The binder covers a helical surface of a DUF305 domain-containing protein from Burkholderiales, where exposed leucine and isoleucine side chains lie among charged and polar neighbours. It is a nanobody (VHH), numbered sequentially along its chain, as is the target. Every structure and binding outcome here comes from computation, not measurement.

Target sequence: MPPAMMSKDSQNMKMDQHSTAMHKSMMSGMDDMKKLPMSGDVDRDFAVMMRAHHQQGVNMAETQLLHGKSAEMKAMAKNIIKAQKKEIAKFDQWLAKQSTR

Starting nanobody: QVQLVESGGGLVQAGGSLRLSCAASGSISHDYVVGWYRQAPGKQRELVAAILSNGSINYADSVKGRFTISRDNAKNTVYLQMNSLKPGDTAVYYCNLIRPSGDDVPDYWGQGTQVTVSS

Structure prediction before any mutation:
């Protein structure tokens, strides 16, 4: 029998704690970004918003490390964490130089 | 490799409390991802609580409000405070530490610590 003929219930039985955790991480990050205050300075707003976006990417990648089963996807998650944390640090450094919070 | 030893389990009546400890043999830092997992007989291991590298804390819905995860990096120890315990919390509890940017493989699970909650 081809796998595409499996019932939707069989595929839904794989929706477990792990898939739910990834979905929750994504939804929480979207909610957090909606709450960000805008200053009206496009450069400051970009740094704040992109930093928050990157932090959500890190949170999702760490959820993959906690719940994931694929070695390839875990390796990709670690690369994402490394790259995005580096950019977060650059945004933080730039924001700190603006001398105002 | 970091070696992990879980302790603090035992037999407790429903409604009671236990504090689990996870001692790490190596130095840990705030950027490690920390997880407490549990596995009941015949069930898959499930994540109970986690601390992400930015300090954000996540709980499984079944324990939210009752369990508290924490860590003390100076003591290389992670804790799980379990309050209002229910028979459904009966399981072997395991901790794990993940270095997000390292090449460590979290294939080693200690023997865990048994928590048994009587009705």

In the starting model, the nanobody's Val33, Leu47, Ala50 and Ile98 surround target Leu66, whose backbone accepts a hydrogen bond from Tyr37. In CDR2, Leu52 rests against target Asn59 and Glu62, and Ser53 hydrogen-bonds to target Glu62 and Lys85. CDR3 reaches target Leu65, Lys78 and Ile81, while framework Asp61 pairs with target Lys24. Each trial mutates the reference, the best design so far, and is compared with it.

Trial 1, H30N+P100V, leaves predicted binding about the same. Neither side chain at CDR1 position 30 holds a steady contact. In CDR3, Pro100 lies against target Ile81, and valine also reaches Glu62 and Leu65. The broader contact brings no evident benefit, and the starting design remains the reference.

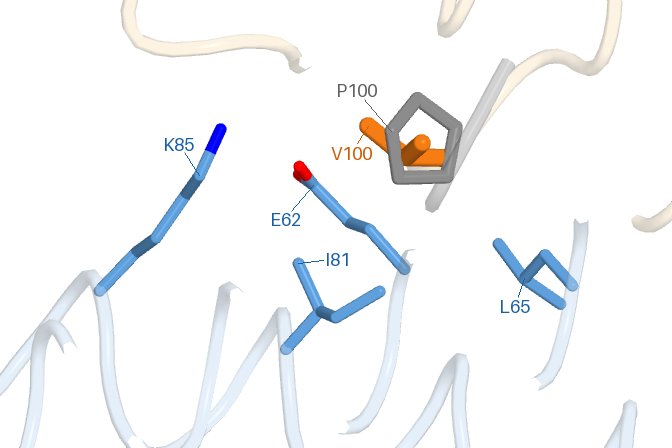
P100V beside target Glu62, Leu65, Ile81 and Lys85, with the old side chain gray, the new one orange and target residues blue. Here and below, any dashes link polar atoms that lie close in one sampled model; a bond that most other predictions lack is treated as absent in the text.

In trial 2, V33H+D103E, predicted binding is far weaker. No reliable complex emerges. Val33 in CDR1 fits against target Glu62 and Leu66, whereas Asp103 in CDR3 only grazes target Lys78. A larger, polar histidine may crowd the leucine, although the two mutations are not separated.

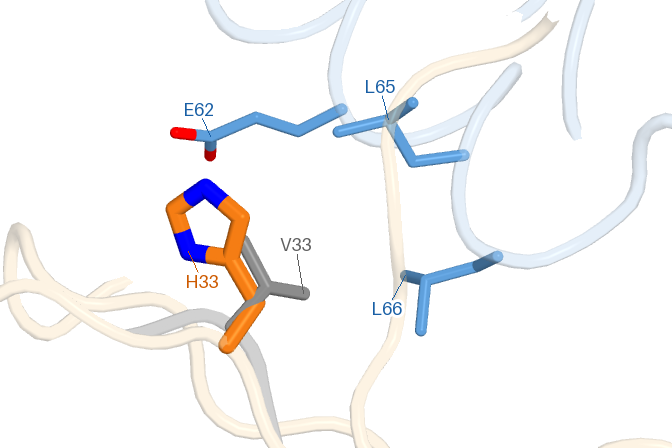
V33H laid onto the earlier pose, with target Glu62, Leu65 and Leu66.

Trial 3, V34A+N58Q+S101T, ranks better. CDR2 Asn58 has no lasting contact, but the longer glutamine hydrogen-bonds to target Thr63. In CDR3, Thr101 leans against target Lys82, which serine does not. CDR1 position 34 stays marginal to target Leu66, and the nanobody's Asp31 gains a salt bridge to target Lys85. Any of these could contribute, and all three mutations enter the reference.

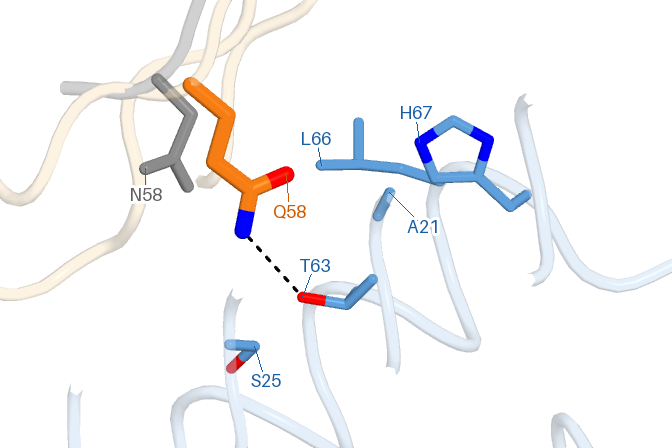
N58Q with target Ala21, Ser25, Thr63, Leu66 and His67.

Trial 4, A50V+T101S, is predicted to impair binding severely. The model finds no convincing pose. Position 101 gives up the threonine beside target Lys82, but only returns to a serine that the starting design tolerates. Suspicion therefore falls on CDR2 position 50, where alanine already meets target Leu66 and a branched valine may not fit.

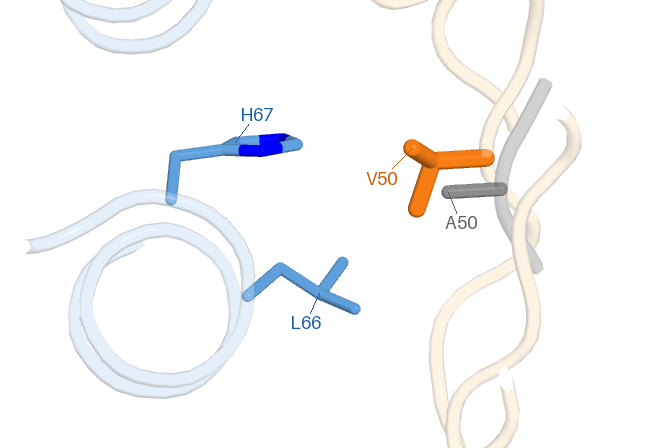
A50V with target Leu66 and His67.

With G35F+L52V, trial 5 comes out far behind in the prediction. Its placement on the target is uncertain. Gly35 in CDR1 lies at the edge of target Leu66, where an aromatic ring could obstruct the approach. Shortening Leu52 could also loosen its fit against target Asn59 and Glu62.

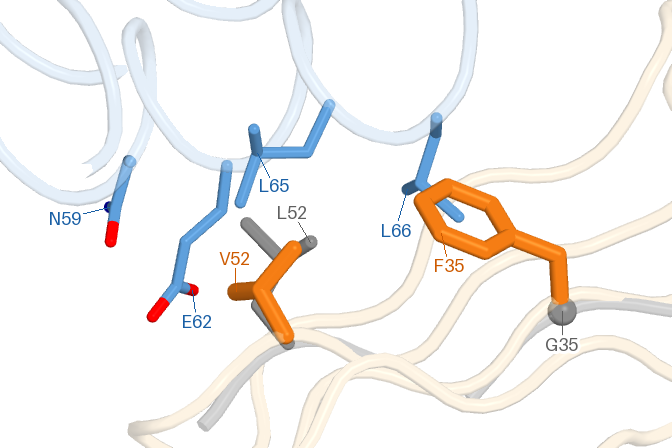
L52V and G35F laid onto the earlier pose, with target Asn59, Glu62, Leu65 and Leu66.

Predicted binding is stronger in trial 6, N54A+G102A. In CDR2, alanine keeps little of Asn54's contact with target Gln55. In CDR3, Ala102 retains glycine's backbone hydrogen bond to target Lys78, and neighbouring Asp103 gains a salt bridge to target Lys82. Replacing glycine may steady the loop, though neither mutation is tested alone. Both are carried forward.

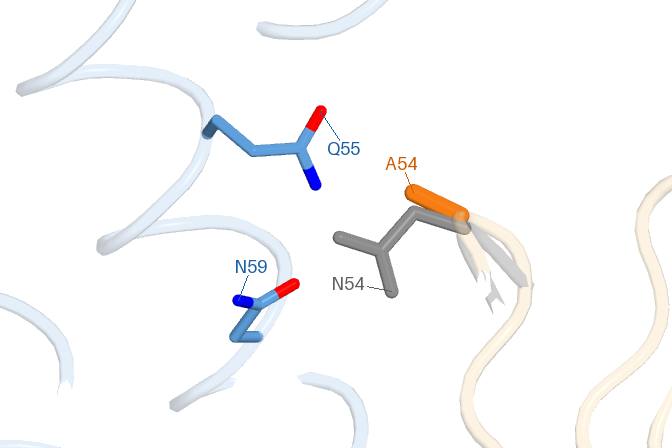
N54A with target Gln55 and Asn59.

Trial 7, S29G+D107S, ranks level with the reference. CDR1 position 29 stays off the interface, while CDR3 Ser107 loses the aspartate's salt bridge to target Lys74. The pose shifts: Gln58 hydrogen-bonds to target His67, Val105 meets target Lys78, and Lys64 approaches the like-charged target Lys24. Asp103's salt bridge and a backbone hydrogen bond from Leu47 to target Gln17 disappear. Gains and losses seem to cancel, and the reference stands.

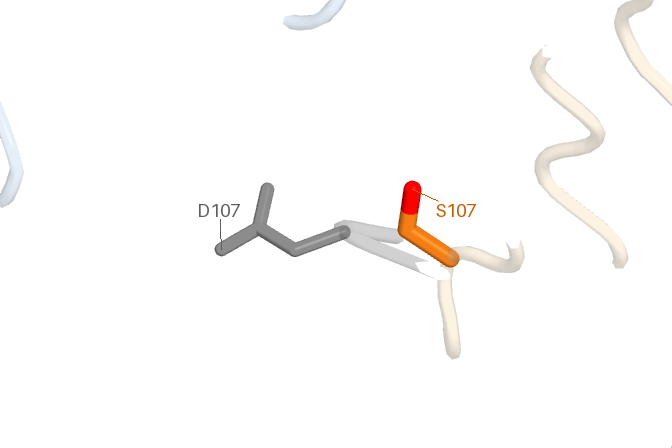
D107S with the old binder laid onto the new pose, and no target residue near enough to draw.

Trial 8, D31T+S53R+D104H, ranks far worse. No dependable pose is obtained. Threonine cannot keep Asp31's salt bridge to target Lys85, and arginine puts a long, positive side chain where Ser53 links that lysine and target Glu62. Either could disrupt this polar cluster. CDR3 Asp104 has no steady contact to lose in this reference.

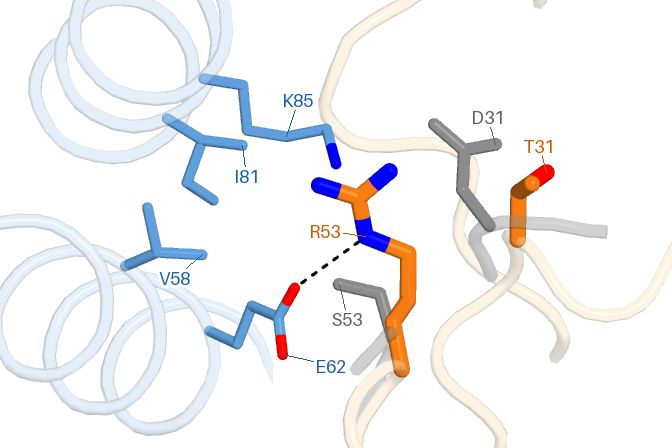
S53R and D31T with target Val58, Glu62, Ile81 and Lys85.

For trial 9, Q58R+R99Q+P100E, predicted binding is weaker. Arg58 loses the hydrogen bond to target Thr63 and only brushes Ser25 and Asn59. CDR3 Gln99 gains a backbone hydrogen bond to target Lys78. Glu100 keeps the contact with target Ile81 and pairs with Lys85, but sits close to negative Glu62, which may offset that attraction. Asp103's salt bridge is lost, and the nanobody's Lys64 nears target Lys24.

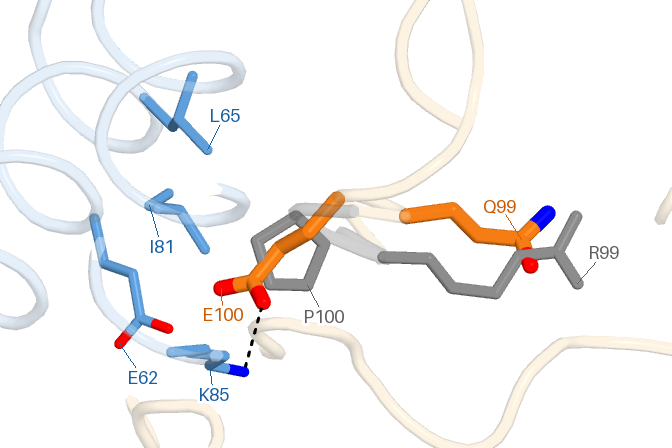
P100E and R99Q with target Glu62, Leu65, Ile81 and Lys85.

Trial 10, G35Y+I98N, falls far behind in the prediction. The complex cannot be modelled with confidence. An aromatic ring again replaces Gly35, while polar asparagine replaces the CDR3 isoleucine that covers target Leu65 and Leu66. Crowding and lost hydrophobic contact are both plausible causes.

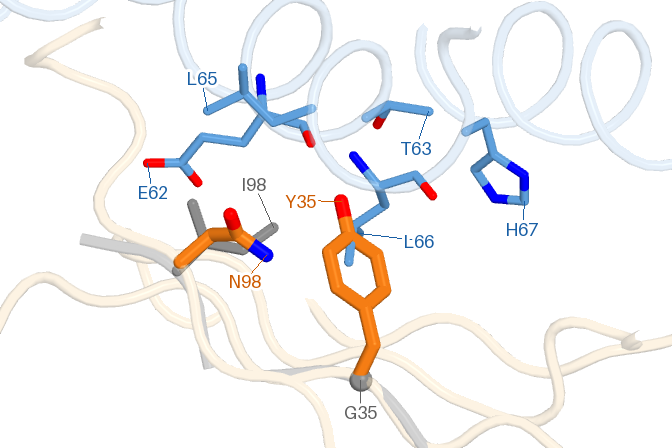
G35Y and I98N laid onto the earlier pose, with target Glu62, Thr63, Leu65, Leu66 and His67.

In trial 11, Q58V+I98L is predicted to impair binding greatly. Valine cannot make Gln58's hydrogen bond to target Thr63. Leu98 still touches target Leu65 but no longer Leu66, and Ala50 also leaves Leu66 as the pose shifts. A new backbone hydrogen bond from Asp103 to target Lys78 does not compensate. Side-chain shape may matter at position 98, although the loss at 58 confounds this reading.

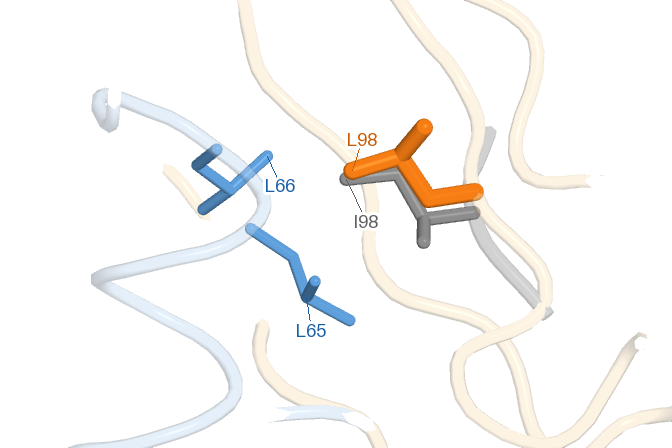
I98L with target Leu65 and Leu66.

Trial 12, Q58Y+R99Q, ranks worse. Tyr58 trades the hydrogen bond to target Thr63 for contact with Ala21, and Leu47 loses its backbone bond to target Gln17. Position 99 remains peripheral to target Lys78. Arginine, valine and tyrosine at position 58 all forfeit the threonine bond in poorer designs, suggesting that glutamine suits the site.

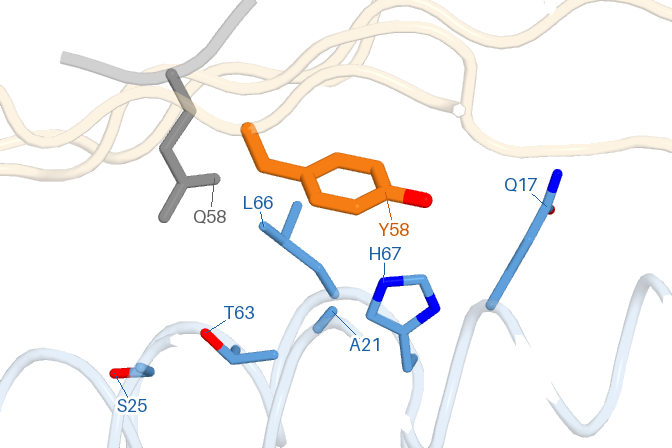
Q58Y with target Gln17, Ala21, Ser25, Thr63, Leu66 and His67.

Predicted binding is much weaker for trial 13, S53D+S56R+D107N. Asp53 keeps the backbone bond to target Glu62 and forms a salt bridge to Lys85, but replaces serine's side-chain bond to Glu62 with a like charge. CDR2 Arg56 pairs with target Asp32, while Asn107 loses target Lys74. Since trial 7 tolerates that last loss, repulsion at position 53 is a likelier cause.

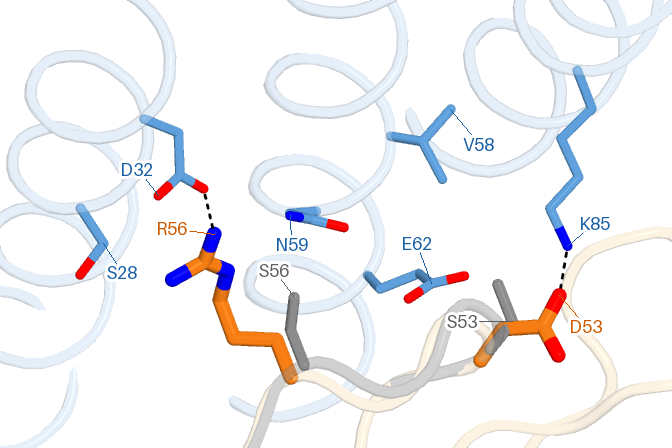
S53D and S56R with target Ser28, Asp32, Val58, Asn59, Glu62 and Lys85.

Trial 14, G35V+A54L, makes no appreciable difference to predicted binding. Leu54 spreads over target Gln55, Val58 and Lys85, far beyond alanine's reach, while Val35 stays marginal to target Leu66. However, Tyr37 and Ala50 lose their hold on target Leu66, and Ile98 leaves Leu65. The gain at the edge may offset a loosened centre, and neither mutation is kept.

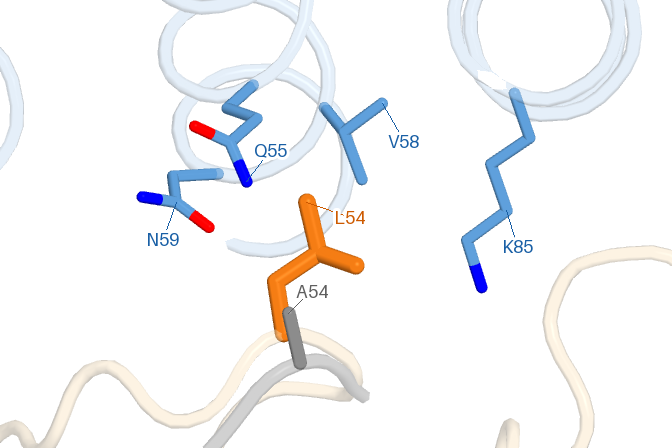
A54L with target Gln55, Val58, Asn59 and Lys85.

Trial 15, L52I+Y59W, ranks far worse. Ile52 touches target Asn59 and Glu62 as leucine does, Trp59 in CDR2 loses only a faint contact with target Lys24, and Gln58 gains a hydrogen bond to target His67. These contacts do not explain the drop.

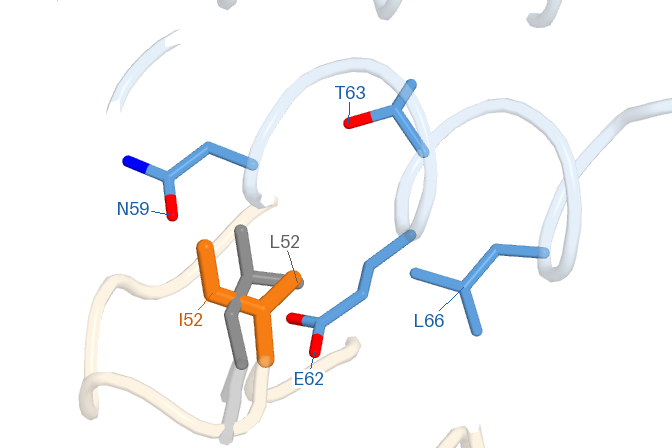
L52I with target Asn59, Glu62, Thr63 and Leu66.

In trial 16, P100E+D104P comes out behind in the prediction. Position 104 has no steady contact before or after. As in trial 9, Glu100 pairs with target Lys85 while pressing against Glu62, and Asp103 loses target Lys82. The repetition suggests that a negative charge fits poorly here, though proline could also alter the loop.

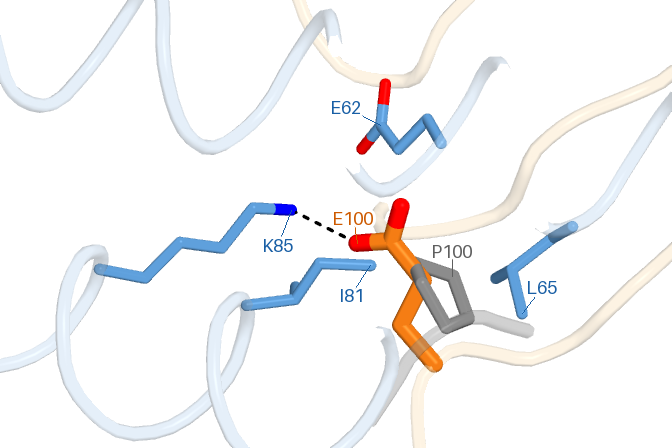
P100E with target Glu62, Leu65, Ile81 and Lys85.

Trial 17, P100S+D107S, is predicted to improve binding. Ser100 exchanges proline's contact with target Ile81 for hydrogen bonds to Glu62 and Lys85, also engaging the lysine through its backbone. A neutral hydroxyl can serve both charges without repelling either. The pose shifts, bringing Gln58 to target His67, Ala102 to target Lys85 and Lys64 near target Lys24. The salt bridges of the nanobody's Asp61, Asp103 and Asp107 are lost. Because D107S brings no gain in trial 7, Ser100 is the likelier contributor. Both mutations join the reference.

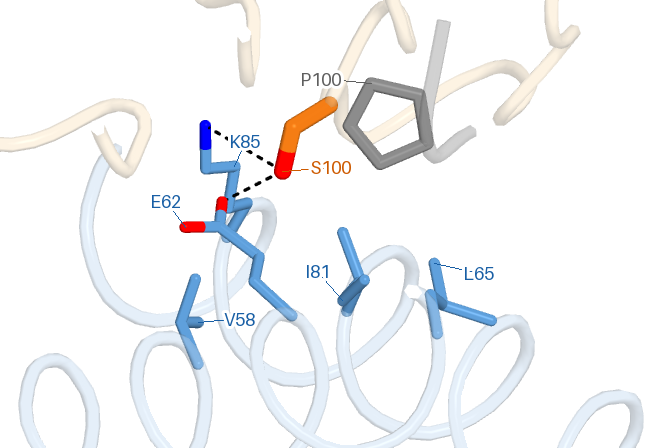
P100S with target Val58, Glu62, Leu65, Ile81 and Lys85.

With L52S+V105I, trial 18 has far weaker predicted binding. No credible pose remains. Serine removes most of the side chain that lies against target Asn59, while isoleucine enlarges a CDR3 valine already nestled among target Lys78, Ile81 and Lys82. Either could spoil the fit.

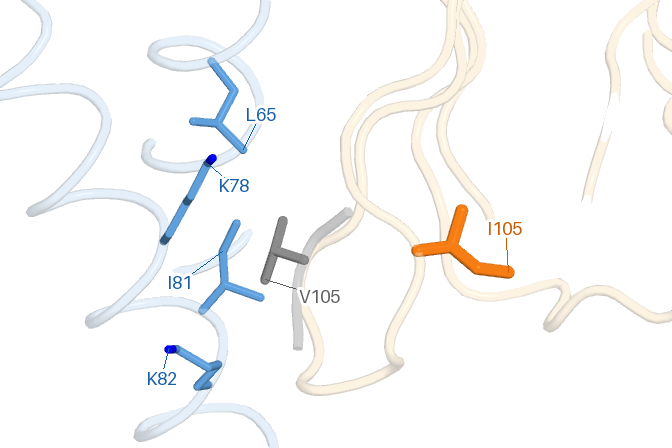
V105I laid onto the earlier pose, with target Leu65, Lys78, Ile81 and Lys82.

The best design is that of trial 17, carrying V34A+N54A+N58Q+P100S+S101T+G102A+D107S. It ranks far better than the start, and its interface is predicted with confidence.

Final nanobody: QVQLVESGGGLVQAGGSLRLSCAASGSISHDYVAGWYRQAPGKQRELVAAILSAGSIQYADSVKGRFTISRDNAKNTVYLQMNSLKPGDTAVYYCNLIRSTADDVPSYWGQGTQVTVSS

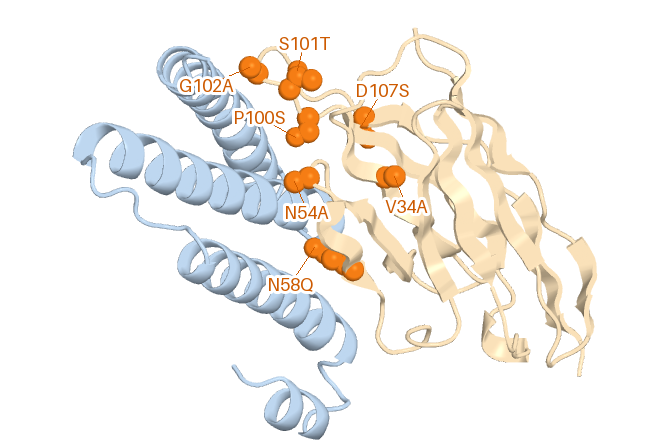
The final complex, with the target pale blue, the binder pale orange and side chains that differ from the start as orange spheres.

The predictions favor a closely fitted hydrophobic centre over target Leu65 and Leu66, supplied by the nanobody's Val33, Leu47, Ala50 and Ile98, with Tyr37 bonding to the target backbone. Beside it, the target's Glu62 and Lys85 are best served by small, neutral hydrogen-bonding residues, Ser53 and Ser100. Gln58 has the length and polarity to reach target Thr63 and His67. Leu52 covers target Asn59, while compact Ala102 and Val105 lie along the helix running from target Lys78 to Lys86.

Designs fare poorly in the predictions when they add bulk at binder positions 33 or 50, put an aromatic ring at 35, replace Leu52, Gln58 or Ile98, or place a charge at 53 or 100, although each such mutation is tested only alongside others. Peripheral salt bridges appear expendable, and extra contacts do not by themselves improve predicted binding.